The target was a DsbA family protein from Streptomyces.

Target sequence: MDNTTDSGTALPRVTLDVWCELQCPDCHRAQGDLTALHERYGDALEIRLRHFPLEKHKHAYAAAQAFEEAYAQGKGAPYARAVLGRTAELGERGEELLVEVARELGLDADELETALIDGRHLLVVDADQAEGKAIGVTGTPTYVIDGQRLDGGKSQEGLRERIEEIADRLLGR

Starting minibinder sequence: MYSEEEIERVVRIFKELVELVREARLRGDYALAAELKAIALALLAEYGISYRRDMGYDRGYYASQ

Here is the predicted structure of the unmutated complex.
């Protein structure tokens, strides 16, 4: 589907969905590529985080919920970066780390801890996971752009270049 | 398949289910919370509802504020 400018909205021209979870070391390694893509394309490429907590990572589900609360408080990407930089520590400390990172970033950490308890963000995580499974996501990170699924779970090599090729084509560059 | 009015009604019902899940969790009734969650997800699937679009989560990773 070609990206078409809609005269009533300020939508990005191309969307990149990234299926990931915050306890995944491969998603941590992907952060550099996401930053480079954002710097290169700005608003022309909307990067969206789609939750896919892996069963083997016992704190990924809580981390996804904590991310959504941090996002609601205005610091989504910084929160994700901070947690992803400490995946081994997340595995050891769980929710203690999630609350600590919120405090370190100047967020309302008590409200974030409450959000983990009351489950206000549970269903967005479940809905993302269900959608990921429906389109064949089995690991993280997995990228979707222009309906093309690109698996980054074993290797990031060449993936940013492939995403750039697709984005440039869709943007007419 | 479904009208705009029908979709809007189901979104309102879904939002009520989200609150019931929260309430059940706060009471420690995790079995009920799980059942309500399953119903909520089934409604999304049946009506083709995008959770992120319809619940205000359709926002970019790098979006300010």
């Amino acid at each position: 589907m070609d990206n078409t400018t809609d005269s009533g909205t300020a939508l990005p021209r191309v969307t990149l969905d990234v299926w990931c979870e915050l306890q995944c070391p491969d998603c941590h390694r992907a952060q550099g590529d996401l930053t480079a893509l954002h710097e290169r394309y700005g608003d022309a490429l909307e990067i969206r985080l789609r939750h896919f907590p892996l069963e083997k990572h016992k704190h990924a589900y809580a981390a996804a919920q904590a991310f959504e609360e941090a996002y609601a408080q205005g610091k989504g990407a910084p929160y994700a970066r901070a947690v992803l930089g400490r995946t081994a520590e997340l595995g050891e400390r769980g929710e203690e780390l999630l609350v600590e990172v919120a405090r370190e970033l100047g967020l309302d950490a008590d409200e974030l801890e409450t959000a983990l308890i009351d489950g206000r963000h549970l269903l967005v995580v479940d809905a993302d996971q269900a959608e990921g499974k429906a389109i064949g996501v089995t690991g993280t990170p997995t990228y979707v752009i222009d309906g093309q699924r690109l698996d980054g779970g074993k290797s990031q090599e060449g993936l940013r270049e492939r995403i750039e090729e697709i984005a440039d084509r869709l943007l007419g560059r | 398949m479904y009208s705009e009015e029908e979709i809007e009604r189901v979104v309102r019902i879904f939002k009520e289910l989200v609150e019931l899940v929260r309430e059940a969790r706060l009471r420690g009734d995790y079995a009920l919370a799980a059942e309500l969650k399953a119903i909520a997800l089934a409604l999304l699937a049946e009506y083709g509802i995008s959770y992120r679009r319809d619940m205000g989560y359709d926002r970019g990773y790098y979006a300010s504020q």

All structures and binding outcomes described here were computed, and none was measured in an experiment.

The first variant, D58N, had a much lower predicted affinity than the starting design, which served as the baseline. In the binder's C-terminal loop, D58 had formed a salt bridge with target R48. Asparagine has nearly the same shape but no charge, and the variant could not be placed reliably on the target, suggesting that the charge pair mattered.

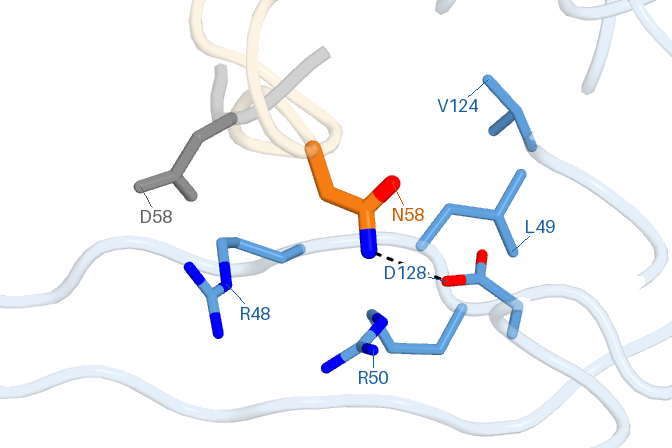
D58N near target R48, L49 and R50, with the old side chain in gray, the new one in orange and target residues in blue. Dashes in these pictures mark polar contacts in a single prediction; the text counts only contacts that most of the models share.

Y61F, in the same loop, was strongly disfavored by the calculation. Binder Y61 had rested against target I47, F67, A77 and A80, with a backbone hydrogen bond to I47 and another hydrogen bond to Q31. Phenylalanine keeps the ring but lacks the hydroxyl, so losing the Q31 bond may help explain why no clear binding mode emerged.

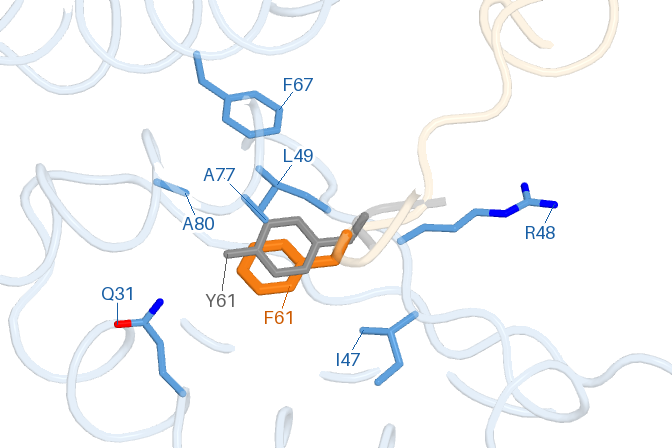
Binder substitution Y61F among target Q31, I47, F67, A77 and A80.

With L44D, predicted affinity decreased sharply. L44, in the binder's second helix, had only grazed target A127, so its contacts did little to explain why the modelled complex became uncertain. Aspartate is charged and a poor helix former, and it may have disturbed the binder's own fold.

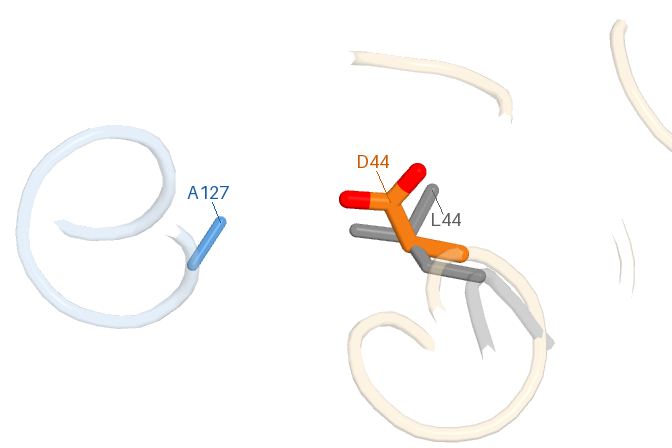
L44D beside target A127, with the variant overlaid on the baseline's pose.

Y61T had a negative predicted effect and left the binder's placement unresolved. Threonine is probably too short to cover target I47, F67, A77 and A80 or to reach Q31. Both substitutions at this position removed the phenolic hydroxyl, but the contacts did not explain why threonine cost less than phenylalanine.

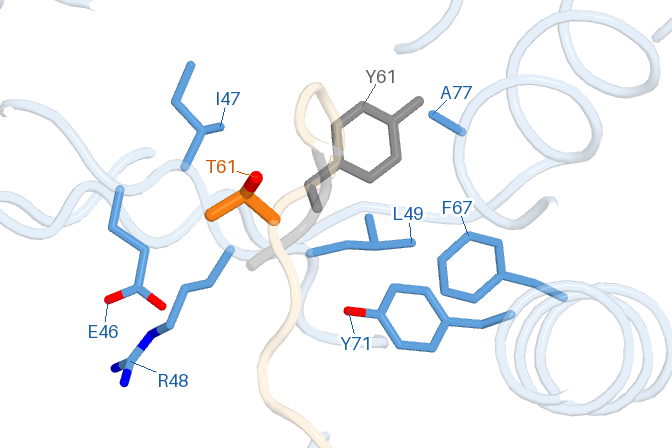
Binder substitution Y61T with target I47, L49, F67 and A77.

Predicted affinity was far lower for R52K. From the binder's third helix, R52 had made salt bridges to target E68 and D128, hydrogen-bonded to the L49 backbone, and lain against V124 and the like-charged R50. Lysine preserved the charge yet gave no dependable complex. Its single amino group presumably could not serve as many partners as arginine's broad guanidinium group.

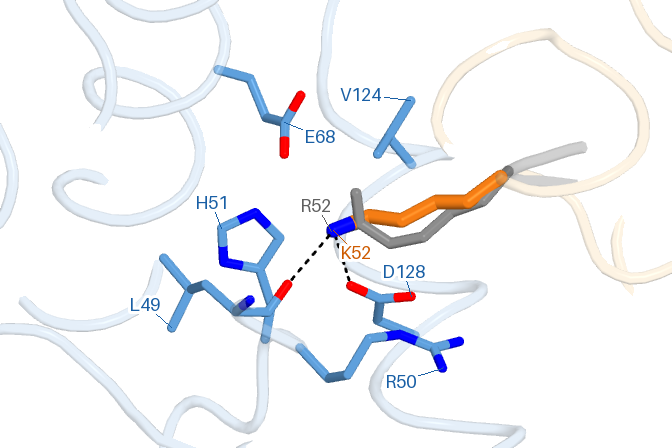
R52K amid target L49, R50, E68, V124 and D128.

The calculation heavily disfavored D58P, and it found no convincing fit to the target. Like asparagine, proline removed the charge that had paired with target R48. It also restricts the backbone, although the missing salt bridge was the simplest explanation common to both variants.

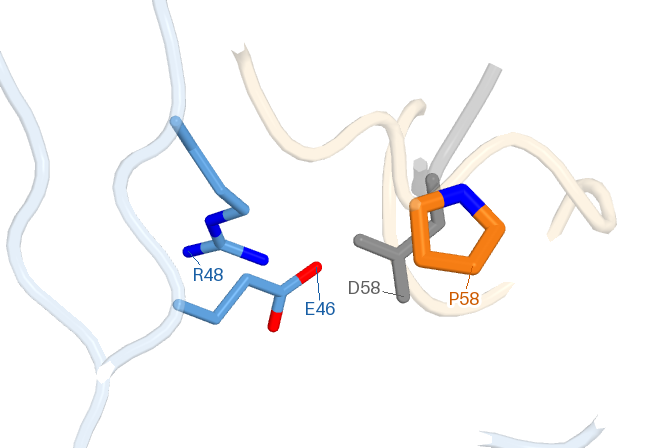
D58P next to target E46 and R48.

R59Y brought a large decrease in predicted affinity. Binder R59, another loop residue, had leaned on target Y71. A tyrosine might in principle stack on that ring, but the variant had no well-defined position on the target.

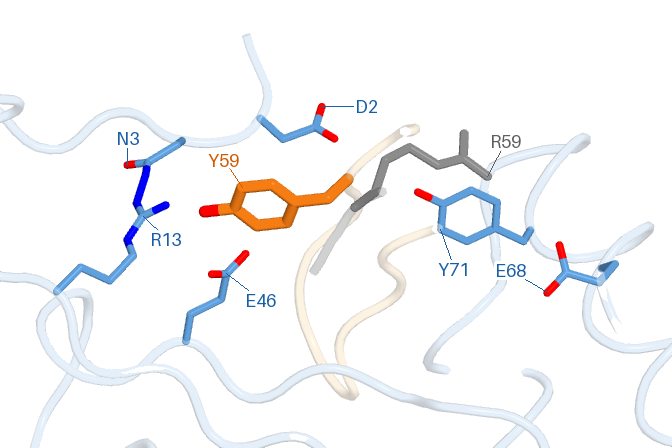
R59Y with target residues including E46, E68 and Y71.

The predicted effect of R59L was also strongly negative, again without a trustworthy complex. Neither an aromatic nor an aliphatic side chain could replace arginine against target Y71. Its charge or its long, flexible shape may have mattered, though this one contact could not settle the question.

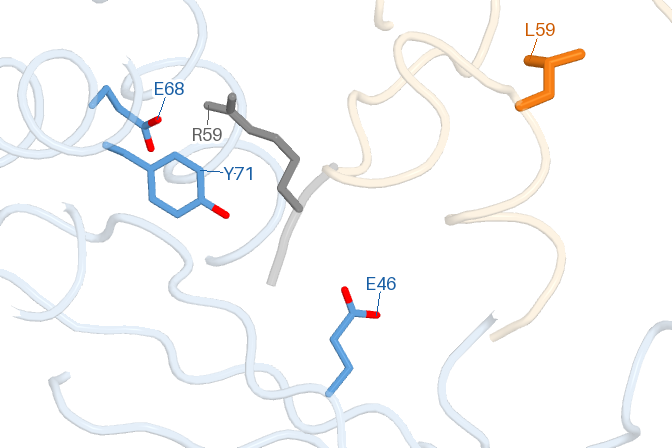
R59L overlaid on the baseline's pose, near target E46, E68 and Y71.

Y62F increased predicted affinity and became the new baseline. In the binder's loop, Y62 had nestled against target L34, H38, I47 and A77 and hydrogen-bonded to the T35 backbone. Phenylalanine gave up that bond and kept the packing. The ring therefore seemed to be what this largely nonpolar patch needed, although the contacts did not show where the gain came from.

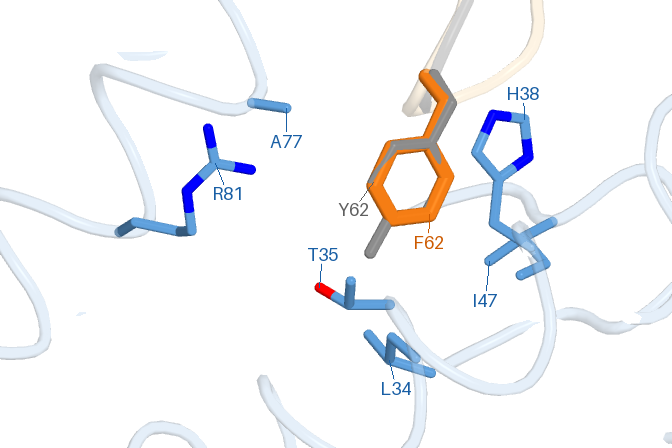
Y62F against target L34, T35, H38, I47 and A77.

Y51F left predicted affinity essentially unchanged and was not kept. Either ring at this position in the binder's third helix covered target L123, V124 and A127, so the hydroxyl appeared dispensable. A new contact between binder V21 and target L123 brought no evident benefit.

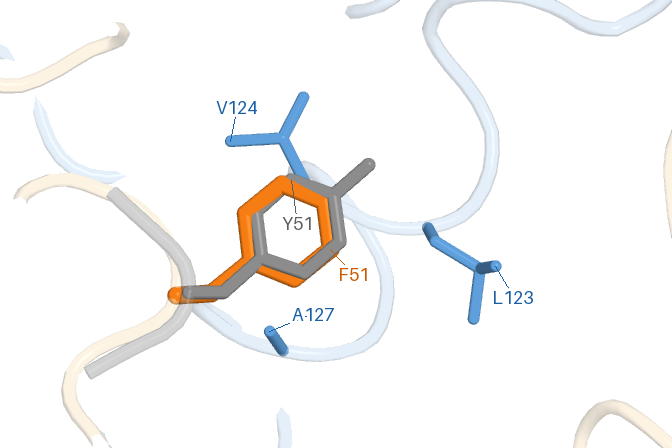
Y51F facing target L123, V124 and A127.

For F62Q, predicted affinity was much lower than for the baseline, and the bound arrangement became uncertain. The substitution replaced the ring that had sat against target L34, H38, I47 and A77 with a flexible, polar side chain. Glutamine probably lacked the broad nonpolar face that phenylalanine and tyrosine both offered.

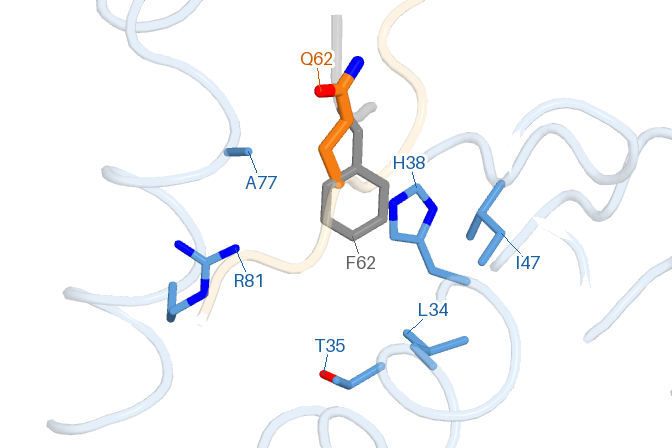
F62Q near target L34, H38, I47 and A77.

G60V was disfavored by the calculation by a wide margin. The backbone of binder G60 had hydrogen-bonded to target Y71, whereas the valine variant could not be positioned with any certainty. Glycine fits tight spaces and adopts backbone angles that a branched residue cannot, and the loop may have depended on either property.

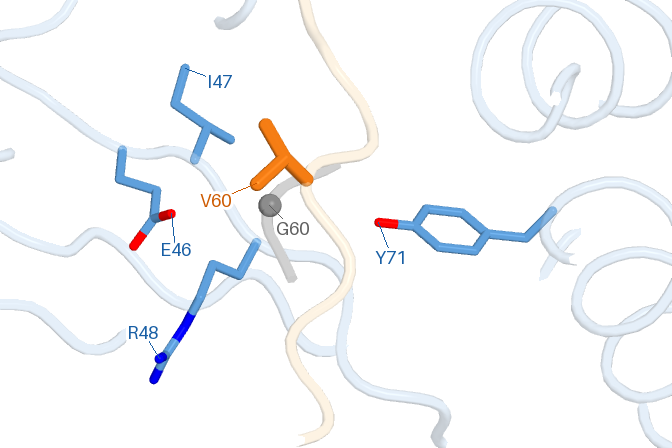
G60V beside target E46, I47, R48 and Y71.

S64I had a large negative predicted effect and yielded no reliable binding mode. Near the end of the binder's loop, S64 had touched target Y71 and formed hydrogen bonds with the backbone of Y71, K75, G76 and A77. A branched, wholly nonpolar side chain was plausibly a poor match for this stretch of polar backbone.

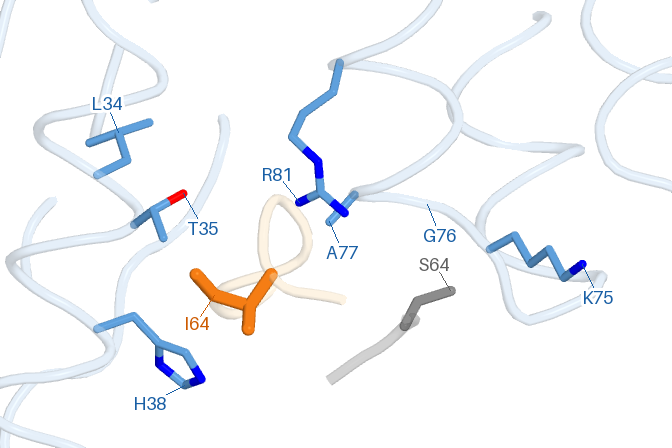
S64I overlaid on the baseline's pose, with target residues including K75, G76 and A77.

With K37R, predicted affinity increased greatly, and the substitution joined Y62F in the baseline. K37, in the binder's second helix, had contacted target L123 and formed a salt bridge with D126. Arginine kept the bridge and lay against both L122 and L123, perhaps because its longer, flatter side chain suited an acid bordered by leucines. Elsewhere, binder A40 took over from L41 in touching target L123, while binder R22 lost both a salt bridge to target D118 and a close approach to the like-charged R120. These shifts may also have contributed.

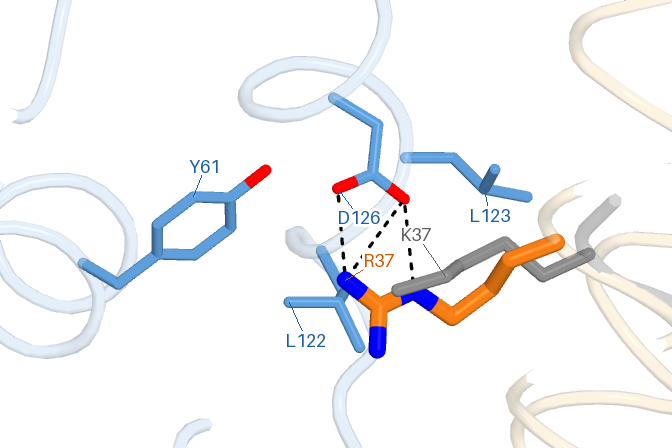
K37R with target Y61, L122, L123 and D126.

The predicted effect of S64Q was neutral, so serine stayed. In this baseline S64 had no persistent target contact. Glutamine hydrogen-bonded to the backbone of target Y71 and G76 and rested against Y71 and G74, while binder F62 lost touch with target A77. Taken with S64I, this suggested that the position tolerated a larger side chain if it was polar and flexible.

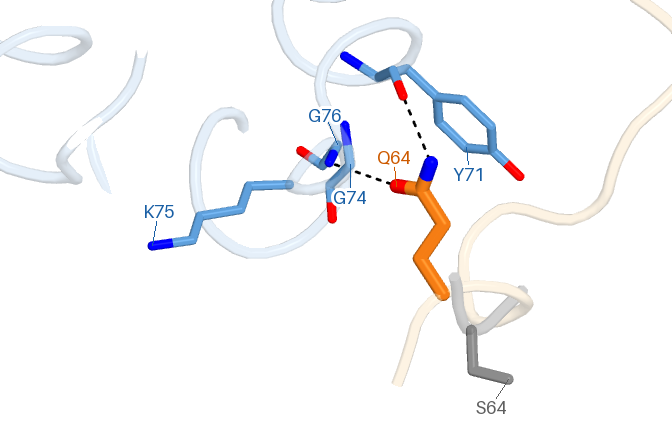
S64Q alongside target Y71, G74, K75 and G76.

F14V was favored by the calculation and was carried forward. F14, in the binder's first helix, had only brushed target L123, and valine made no lasting contact. Binder R25 and F62 also lost their contacts with target G119 and A77, respectively. Nothing in these changes explained the gain, though the smaller side chain might have altered how the binder's helices settled together.

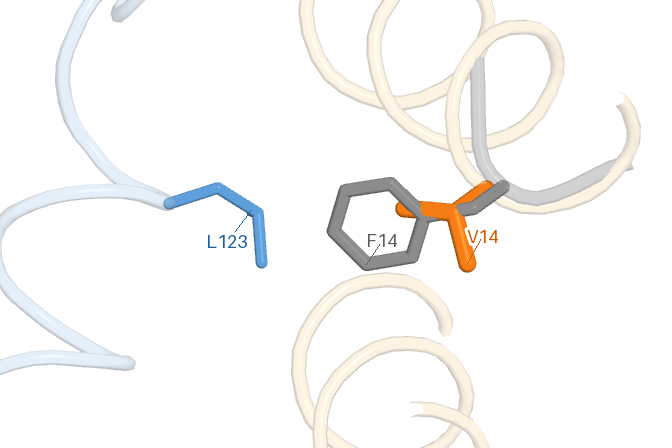
F14V near target L123.

Restoring tyrosine with F62Y made no appreciable difference to predicted affinity, and the baseline kept phenylalanine. F62 had contacted target L34, H38 and I47. Tyrosine contacted H38, I47 and A77 and hydrogen-bonded to the backbone of L34 and T35. The earlier advantage of phenylalanine thus appeared to depend on the rest of the binder.

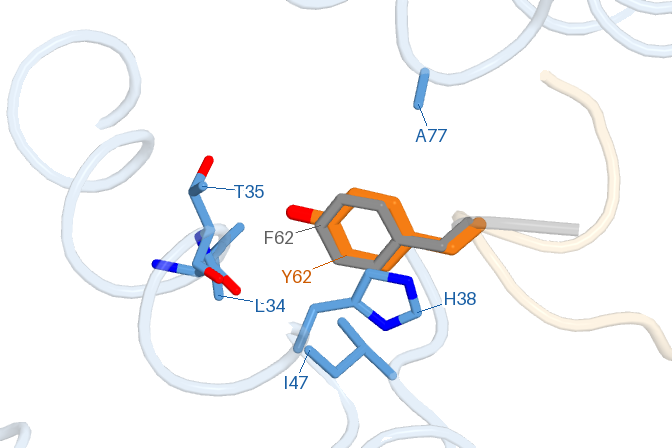
F62Y among target L34, T35, H38, I47 and A77.

A45E was neither favored nor disfavored by the calculation and was not retained. Neither alanine nor glutamate at this site in the binder's second helix engaged the target consistently, which probably explained why the added charge was tolerated.

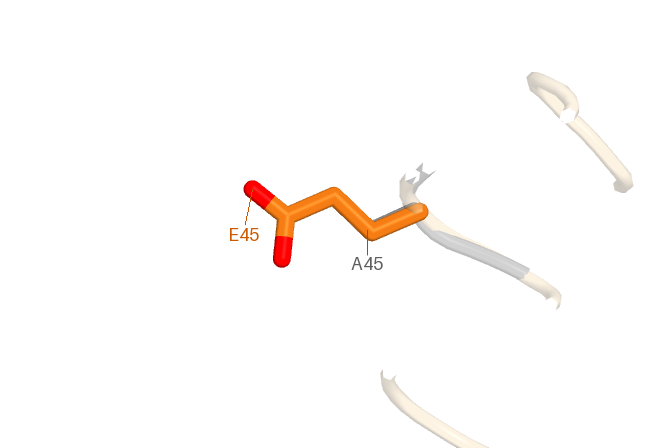
A45E, with no target residue close enough to be drawn.

Predicted affinity decreased with the reversion R37K, so arginine remained. Lysine still bridged to target D126 and touched L122 and L123, and it even added a hydrogen bond to the target's Y61. However, binder A40 lost its contact with target L123, and binder L41 lost its contact with target A127. The A40 contact had come and gone with arginine, suggesting that R37 helped seat the second helix against the target.

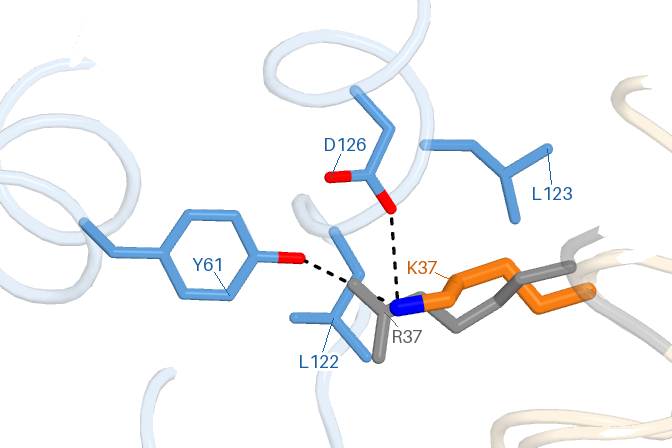
R37K beside target Y61, L122, L123 and D126.

The best design overall was F14V+K37R+Y62F, which had a confidently modelled interface and a much higher predicted affinity than the starting design.

Final sequence: MYSEEEIERVVRIVKELVELVREARLRGDYALAAELRAIALALLAEYGISYRRDMGYDRGYFASQ

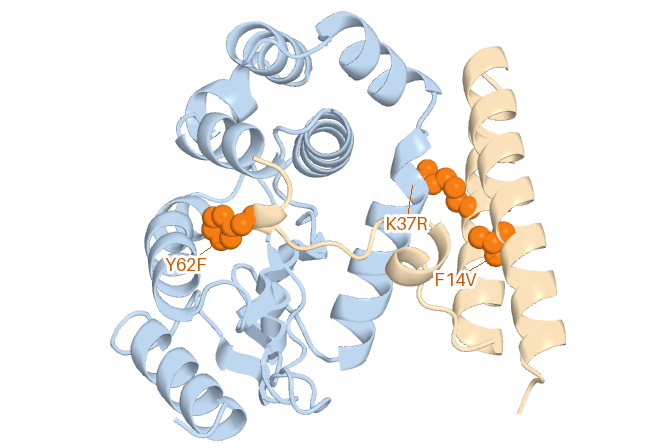
The whole final complex, with the target in pale blue, the binder in pale orange and the side chains changed by F14V+K37R+Y62F as orange spheres.

The predictions favored a binder that covered two neighboring surfaces of this target. On the target helix bearing L122, L123, V124 and A127, they favored nonpolar packing, supplied by binder A40, L41 and an aromatic ring at position 51, together with arginines that reached nearby acids. Binder R37 paired with target D126, and binder R52 with target E68 and D128. Lysine lowered predicted affinity at both positions. Valine was preferred to phenylalanine at binder position 14, for unclear reasons. Binder R22, R25 and L26 against target D118, and binder Y57 against target H121, were also part of the interface but were never varied.

On the second surface, around target I47, R48 and Y71, the predictions favored a binder loop with aspartate at 58, arginine at 59, glycine at 60, tyrosine at 61, phenylalanine or tyrosine at 62, and a polar residue at 64. The binder changes to avoid, by the same calculations, were removing the charge at 58 or 59, putting a branched nonpolar side chain at 60 or 64, losing the tyrosine hydroxyl at 61 or the ring at 62, and replacing L44 with aspartate.